The target was alkylmercury lyase from Staphylococcus, an enzyme that cleaves carbon–mercury bonds; the sequence used may be a single domain of it.

Target sequence: MNFQSNLTVEERELRSRLMDKLITQTNQPVPFESEYQCLLDKNVIVLENNQVISVYPISAIPTNKKVYVKGRQQPIFAMCAIDAIGIHYTLDCPISIESEDELTGVPLHLEVNHHQVINRTNHDIYVLYKEVCTLEKCHENCCPYIHFFVSQDNIVQYLKNNKECQTYQILNLDEANQIAYQLFH

The binder was a minibinder of 68 residues, and its starting version read as follows.

Starting design: QRLDDEDYAALVERFPFYRFVFRRAARNDELFIAYARYFKARGEGEELYRYFGRYPRFRRLLERVLRE

Predicted starting complex, target first:
């Protein structure tokens, strides 16, 4: 399962142009146009109110998963922790990630380069992962639960507050990176 | 400051895609302002007033954004 592998060359170019639009406009969705229908049909974009609010892994929605690339002062936002790592693969460049423990707000900082995640935080970092069995409606079913944490105990406490999340995995950064690679490389 | 449970439930029912953002935006003025600008850009900035407008901190931030 991969956001790129089922796209034609023309569709990959369209995805890239739409993604550049989201990045350039910062915090603004892009109006939907009929040429984008193929990306919607293949679950590459998310619509709300006839506007493109995401081109995976990039979000127009401001979130606490901020991704920085060289030469750009404004962050690129991601909807979930796996998407944040996935930006490295999609943009094919070094990134840094600034985020926080979803339960406590404790800040965290990661760098992703050469297909490896480097932890710059004084904590081991874990990812709560709700398995993506299909790309369809991932923004409703998976992304709301996929976050960074600074301890496994914080994940356990988060799950007590979010009992609807019944099927999950607790990943370390290398395991989270492997999933991001599978989805976005 | 945070929304009471009834206001939060109403907000999530109206904007279900954003439930993972609302609580974080409430804890961080810079993120709330970015979020408010996002909703203004989609033509829904005034609707946020319905949920956040009775909370003095959120009202002040939202009014500032809507006047831009």
């Amino acid at each position: 399962m991969n956001f790129q592998s089922n796209l034609t060359v023309e569709e990959r170019e369209l995805r890239s142009r739409l993604m550049d639009k989201l990045i350039t406009q910062t915090n603004q969705p892009v109006p939907f146009e009929s040429e984008y229908q193929c990306l919607l049909d293949k679950n590459v974009i998310v619509l709300e109110n006839n506007q493109v609010i995401s081109v995976y892994p990039i979000s127009a929605i401001p979130t606490n998963k901020k991704v920085y690339v060289k030469g750009r002062q404004q962050p690129i936002f991601a909807m979930c922790a796996i998407d944040a790592i996935g930006i490295h693969y999609t943009l094919d460049c070094p990134i840094s990630i600034e985020s926080e423990d979803e339960l406590t707000g404790v800040p965290l900082h990661l760098e992703v380069n050469h297909h490896q995640v480097i932890n710059r935080t004084n904590h081991d970092i874990y990812v709560l992962y709700k398995e993506v069995c299909t790309l369809e409606k991932c923004h409703e079913n998976c992304c709301p639960y996929i976050h960074f944490f600074v301890s496994q105990d914080n994940i356990v406490q988060y799950l007590k507050n979010n009992k609807e999340c019944q099927t999950y995995q607790i990943l370390n950064l290398d395991e989270a990176n492997q999933i991001a690679y599978q989805l976005f490389h | 400051q945070r929304l009471d449970d009834e206001d939060y439930a109403a907000l999530v029912e109206r904007f279900p895609f954003y439930r993972f953002v609302f609580r974080r935006a409430a804890r961080n003025d810079e993120l709330f302002i970015a979020y408010a600008r996002y909703f203004k850009a989609r033509g829904e900035g005034e609707e946020l007033y319905r949920y956040f407008g009775r909370y003095p901190r959120f009202r002040r931030l939202l009014e500032r954004v809507l006047r831009e």

In the model, the starting design sat against the target through an N-terminal loop and its second and third helices. In the loop, binder F17 packed on target E48, I53, H139 and E140, while Y18 hydrogen-bonded to E48 and packed on I61. From helix 2, R19 and F20 reached P144, and R24 formed salt bridges with E100 and E102. Helix 3 lay along a proline-rich stretch of the target: L31 and A34 met P62, Y38 packed on P29, A60, I61 and P62, and R42 paired with E48. The replacements below were made on the incumbent, the best design so far. All structures and outcomes were computed; what is given is a predicted shift in binding, not one observed in an experiment.

The first mutant carried Y35L. Y35, on helix 3 of the binder, only grazed target P62. The mutant was predicted to bind more tightly and became the incumbent. L35 lightly touched both I61 and P62, although R24 lost its contacts with E100 and the D101 backbone. A plausible reason is that an aliphatic side chain suits this nonpolar edge better than a phenol.

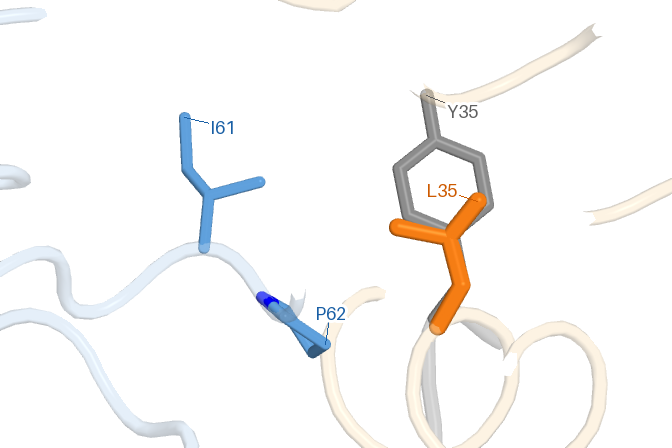
Close-up of Y35L, with the old side chain in gray, the new one in orange and the target's I61 and P62 in blue. Only one of the repeated predictions is pictured each time, with dashes for its possible hydrogen bonds; only those that persist from model to model count as bonds in the text.

The next mutant combined L3I, Y8F and I33V, at binder positions in the N-terminal loop, helix 1 and helix 3. None of the three original residues had a steady contact with the target. Predicted binding was essentially unchanged, and the incumbent stayed. The new residues made no steady contact either, which probably explains the flat result.

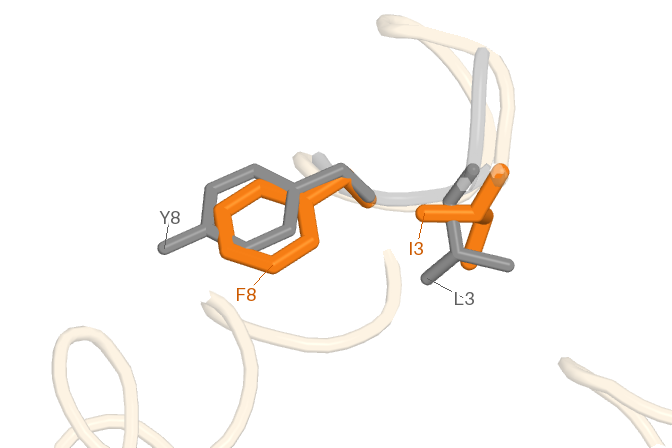
Close-up of L3I and Y8F, where no target residue lies close enough to be drawn.

F20M and L35M were then combined. F20, on helix 2, packed on target P144 and Y145, and L35 lightly touched I61 and P62. This was a far poorer predicted binder, and the incumbent was kept. M20 came only within marginal reach of E102, and M35 only of P62. Losing the aromatic packing of F20 may have contributed, but the two replacements were not separated.

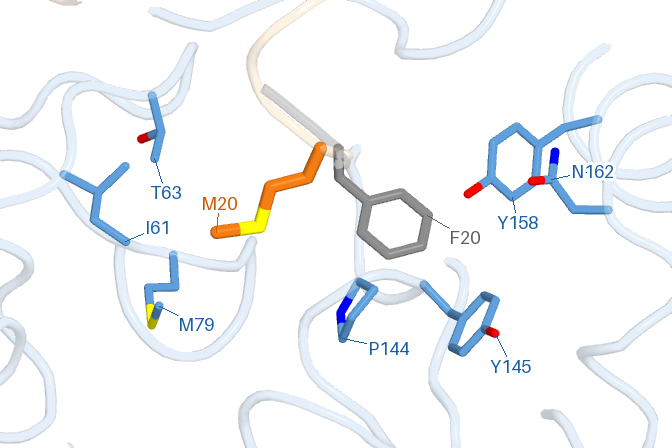
Close-up of F20M, with target residues I61, T63, M79, P144, Y145, Y158 and N162.

Another mutant joined F17Y, F20K and E30D. In the incumbent, F17 packed on target E48, I53, H139 and E140, F20 on P144 and Y145, and E30 formed a salt bridge with K66. The modelled interface deteriorated severely, so the incumbent stood. The model no longer placed the binder reliably, leaving no new contacts to interpret and no way to assign blame among the three.

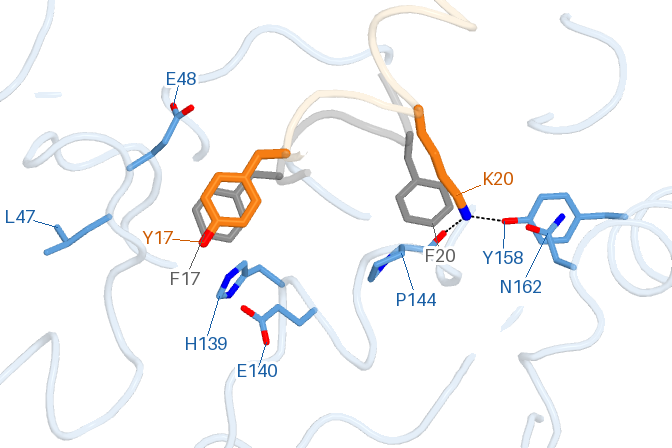
Close-up of F17Y and F20K, with target residues L47, E48, H139, E140, P144, Y158 and N162.

R42Q was tested alone. R42, on helix 3, formed a salt bridge with target E48. The mutant was predicted to bind more weakly, and the incumbent was retained. Q42 packed on P29 but could not replace the salt bridge, since glutamine is neutral; that lost charge pairing is the likeliest cause.

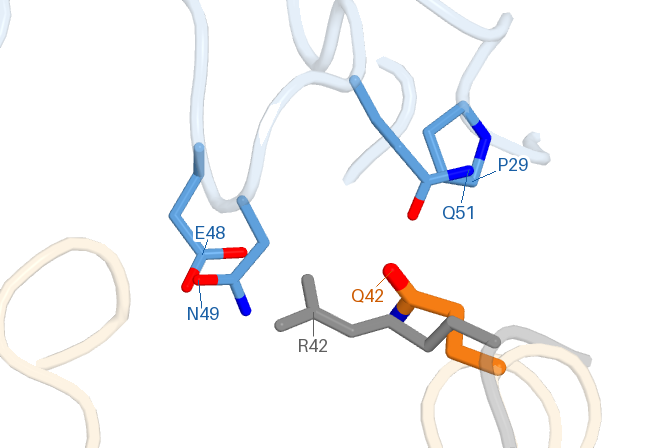
Close-up of R42Q, with target residues P29, E48, N49 and Q51.

F17R was paired with L66M. F17 packed on E48, I53, H139 and E140 of the target, whereas L66, on helix 5, had no steady contact with it. The modelled interface improved, and this mutant became the incumbent. R17 kept the packing on I53 and H139, added salt bridges with E48 and E140, and hydrogen-bonded to H139. M66 still touched nothing on the target, so the gain probably came from a positive charge placed between two acids, though L66M was not tested apart.

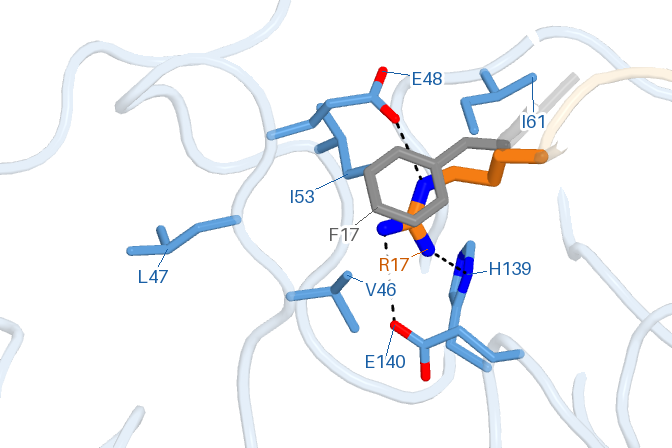
Close-up of F17R, with target residues V46, L47, E48, I53, I61, H139 and E140.

F20D and Y38V came together. F20 packed on target P144 and Y145; Y38, on helix 3, packed on N27, P29, A60, I61 and P62. The pair was predicted to bind far worse, and the incumbent remained. No dependable placement emerged from the model. Valine is much smaller than tyrosine and has no ring to lay against the prolines, which may have mattered, but F20D could equally have done harm.

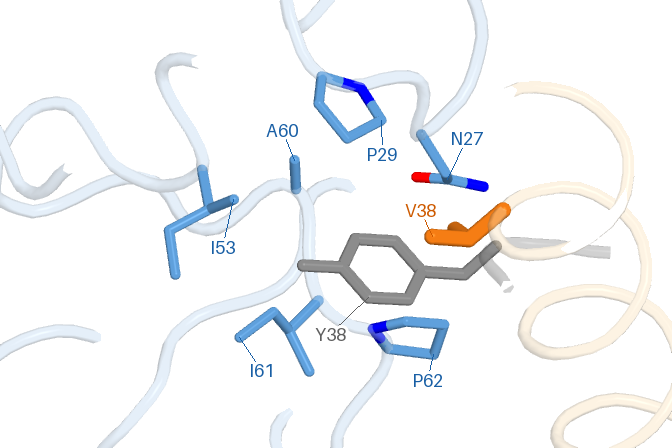
Close-up of Y38V, with target residues N27, P29, I53, A60, I61 and P62.

R17A, R24S and A34E made up another mutant. R17 held target E48 and E140 by salt bridges, R24 bound E102 by charge and through its backbone, and A34 packed on P62. The result was a poorer predicted binder, and the incumbent was kept. A17 packed only on E48, S24 hydrogen-bonded to N64 and E102, and E34 gained a salt bridge with K66. That new pairing apparently did not make up for the charge pairs lost at positions 17 and 24, though the individual effects remain mixed.

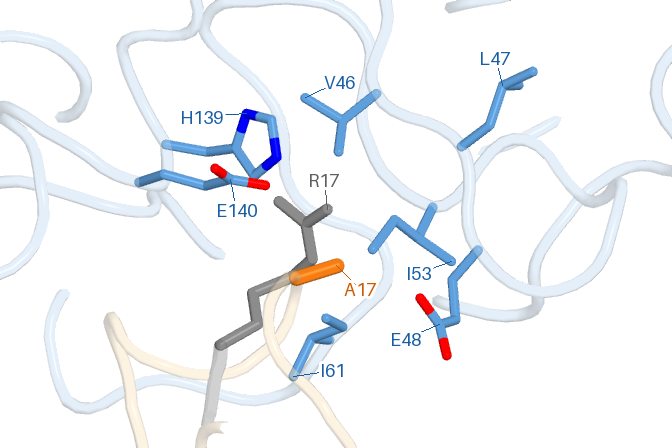
Close-up of R17A, with target residues V46, L47, E48, I53, I61, H139 and E140.

E30D, A41P and R42N followed as a trio on helix 3. E30 formed a salt bridge with target K66, A41 packed on Q28, and R42 packed on P29 and paired with E48. Predicted binding fell sharply, and the incumbent stood. The binder had no reliable modelled position on the target. Proline is poorly tolerated within helices, and asparagine cannot supply R42's charge, so either could have contributed.

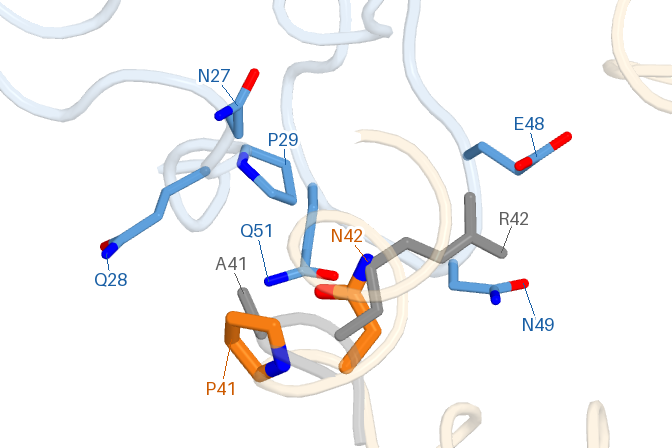
R42N and A41P laid onto the pose of the earlier design, with target residues N27, Q28, P29, E48, N49 and Q51.

A34L was made by itself. A34 packed on target P62. The mutant was predicted to bind far more weakly, leaving the incumbent in place. L34 actually touched more, packing on P62 and F77, but R24 lost its hydrogen bond to the E102 backbone and R42 its packing on P29. The bulkier side chain may have disturbed a close fit that alanine allowed.

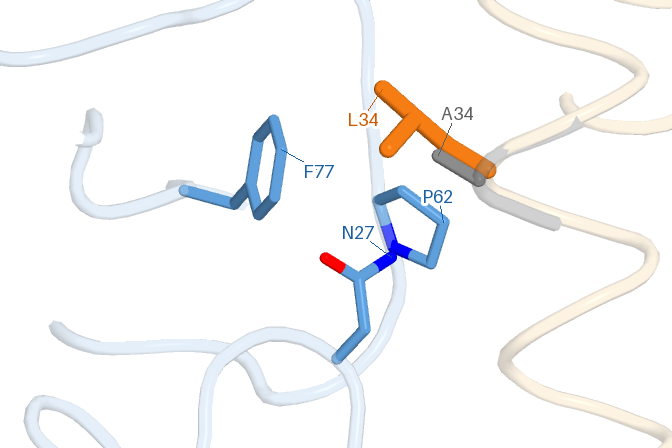
Close-up of A34L, with target residues N27, P62 and F77.

F20Q, A41I and E44N were combined. F20 packed on target P144 and Y145, A41 on Q28, and E44, on helix 4, lightly touched N49. Predicted binding barely moved, and the incumbent was retained. Q20 kept P144, I41 kept Q28, and N44 lost its slight contact, while R27 gained hydrogen bonds to the backbones of E102 and L103. Those gains may have offset the losses.

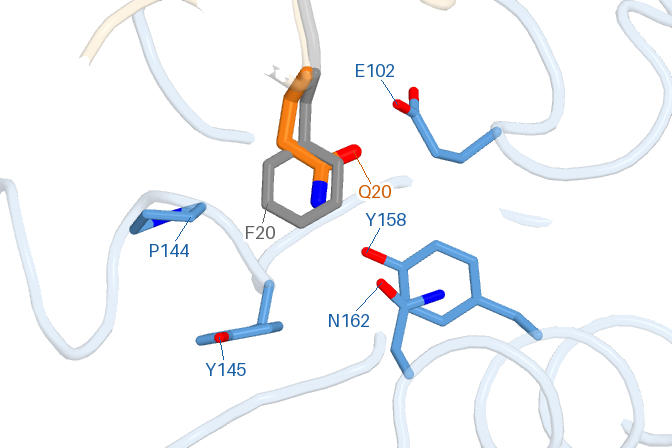
Close-up of F20Q, with target residues E102, P144, Y145, Y158 and N162.

R17I was joined by R42H. R17 formed salt bridges with target E48 and E140, and R42 formed another with E48. The modelled interface became much worse, and the incumbent was kept. I17 still packed on E48, I53 and H139, and H42 on P29, but none of those salt bridges survived. Leaving E48 without its charged partners is a likely reason, with the two replacements' shares unknown.

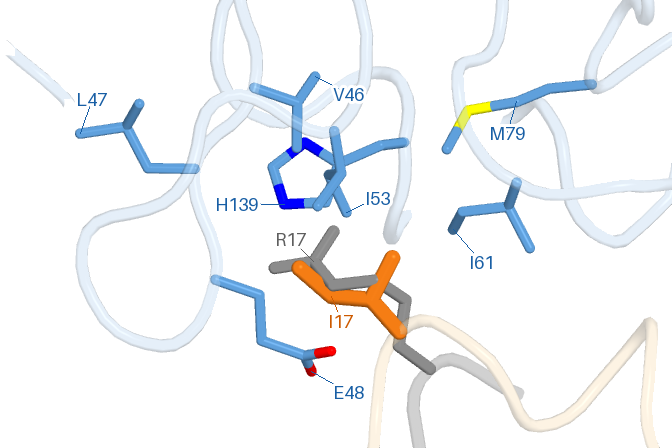
Close-up of R17I, with target residues V46, L47, E48, I53, I61, M79 and H139.

Y18F and L35M were tried together. Y18, in the loop, hydrogen-bonded to target E48 and packed on E48 and I61; L35 lightly touched P62. The mutant was a far poorer predicted binder, so the incumbent stayed. No trustworthy arrangement was modelled. Phenylalanine lacks the hydroxyl needed for Y18's side-chain hydrogen bond, a possible cause, but L35M clouds the comparison.

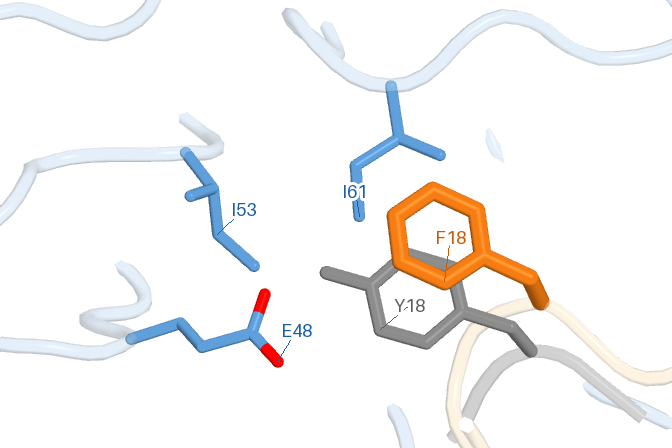
Close-up of Y18F, with target residues E48, I53 and I61.

V21E, L31F and E44L formed the next combination. V21, on helix 2, lightly touched target I61, P62 and T63; L31 packed on P62 and T63; E44 brushed N49. The mutant was predicted to bind far worse, and the incumbent remained. F31 held the same two residues, but L44 touched nothing, and R24 lost E102 and sat near K65, a like charge. An acid facing the nonpolar I61 and P62 may also have been unfavorable; the contacts do not single out a culprit.

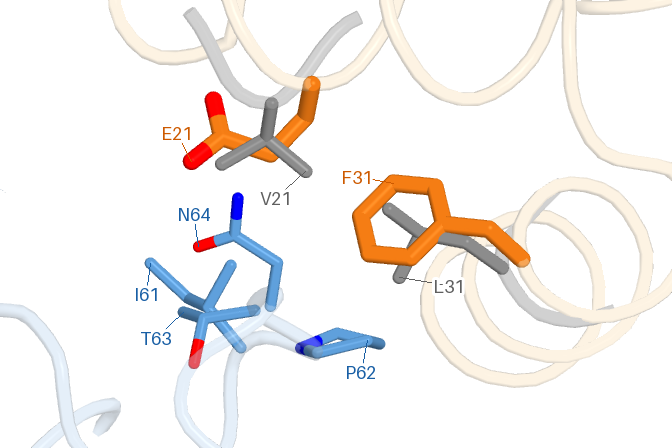
Close-up of L31F and V21E, with target residues I61, P62, T63 and N64.

Y38W and R42W placed two tryptophans on helix 3. Y38 packed on target N27, P29, A60, I61 and P62, and R42 packed on P29 and paired with E48. Predicted binding weakened greatly, and the incumbent was kept. W38 held every old contact and added Q28, and W42 packed on P29, E48, N49 and Q51. Even so, the R42 salt bridge was gone, as were hydrogen bonds from R17, Y18 and R19. Extra surface apparently did not compensate for lost polar pairing.

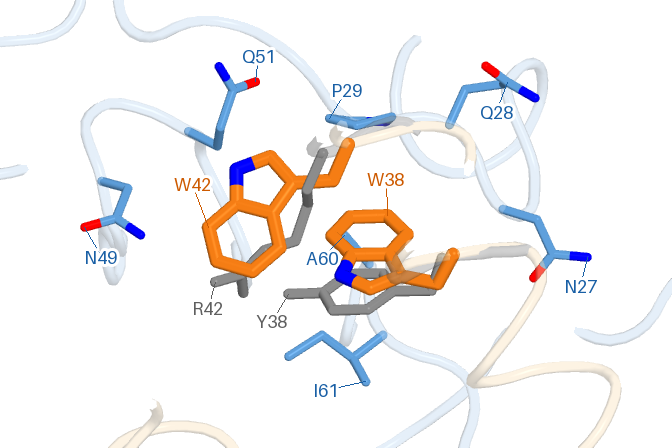
Close-up of Y38W and R42W, with target residues N27, Q28, P29, N49, Q51, A60 and I61.

A9E, F20N and R24S were then combined. A9, on helix 1, had no steady contact; F20 packed on target P144 and Y145; R24 bound E102 by charge and through its backbone. The mutant was predicted to bind better and became the incumbent. N20 hydrogen-bonded to the P144 backbone, S24 hydrogen-bonded to and packed on N64, and L31 also reached N64. E9 touched nothing. Small polar groups seem to suit this patch, although the three replacements cannot be credited separately.

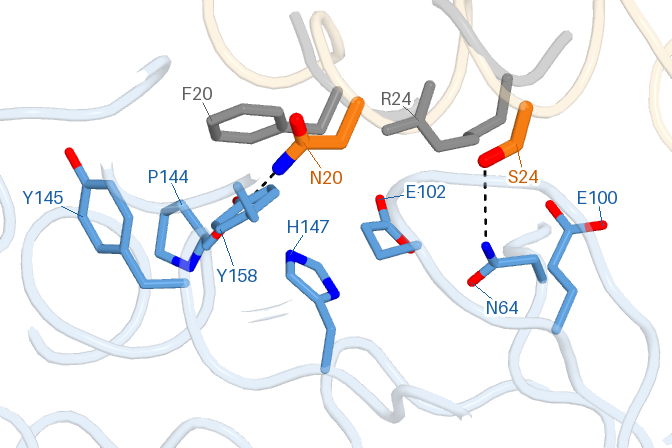
Close-up of R24S and F20N, with target residues N64, E100, E102, P144, Y145, H147 and Y158.

E44D was examined alone. E44 only brushed target N49. Predicted binding was about the same, and the incumbent held. D44 brushed N49 just as lightly, consistent with a replacement that kept the charge at a marginal position.

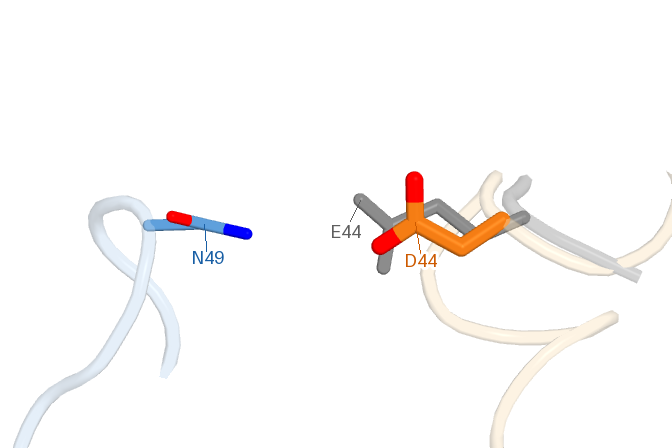
Close-up of E44D, with target residue N49.

R37V was also made singly. R37, on helix 3, lightly touched target N27. The mutant was neither a better nor a poorer predicted binder to any clear degree, and the incumbent stayed. V37 made the same faint contact, suggesting that the arginine's charge did little here.

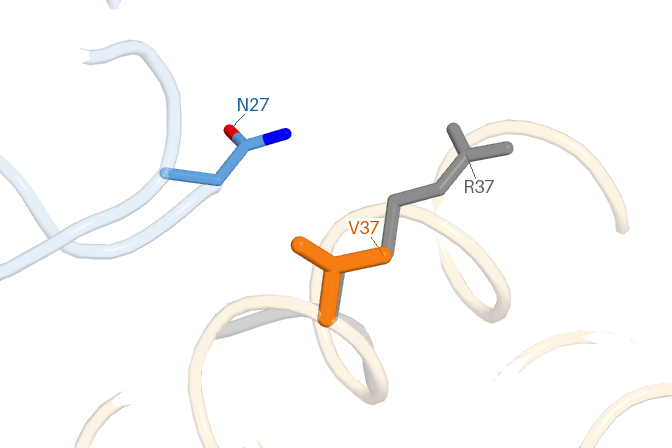
Close-up of R37V, with target residue N27.

The overall best was therefore the mutant that introduced A9E, F20N and R24S, which also carried Y35L, F17R and L66M. It was predicted to bind far more tightly than the starting design, with a confidently modelled interface.

Final design: QRLDDEDYEALVERFPRYRNVFRSAARNDELFIALARYFKARGEGEELYRYFGRYPRFRRLLERVMRE

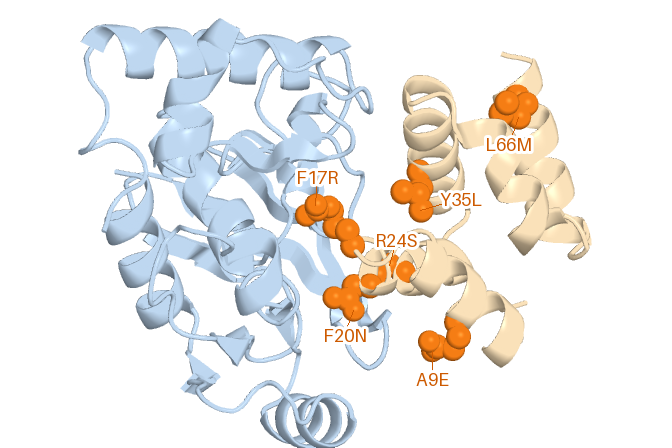
The whole final complex, with the target in pale blue, the binder in pale orange and the side chains that differ from the start as orange spheres.

Taken together, the predictions favored a binder that answers the target's acidic E48 with positive charge. Arginine at binder position 42 was the clearest case: glutamine alone weakened predicted binding, and every mutant with asparagine, histidine or tryptophan there also fared worse. Arginine at 17 appeared favorable too, since the mutants that replaced it with alanine or isoleucine did worse, though always alongside other changes. Y18 is best kept for its hydrogen bond to E48, with the caution that its loss was never tested alone.

Against the target's proline-rich stretch, the predictions favored tyrosine at 38, leucine at 35 and a small alanine at 34. Leucine at 34 was strongly unfavorable by itself, and neither valine nor tryptophan at 38 appeared in a successful mutant. L31 packs on the same stretch and E30 pairs with target K66; both are sensible to retain, but their replacements were tested only in combinations.

Near P144, position 20 favored a neutral polar side chain: asparagine appeared in an improved mutant and glutamine in a neutral one, while methionine, lysine and aspartate appeared only in much weaker ones. Serine at 24 could reach N64, but it occurred in both a weaker and a stronger mutant, so its value depends on its surroundings or remains unresolved. Positions 37 and 44 tolerated the single replacements tried. What to avoid, on these predictions, is giving up the charge pairs at E48, crowding position 34, or trading specific polar contacts for sheer bulk.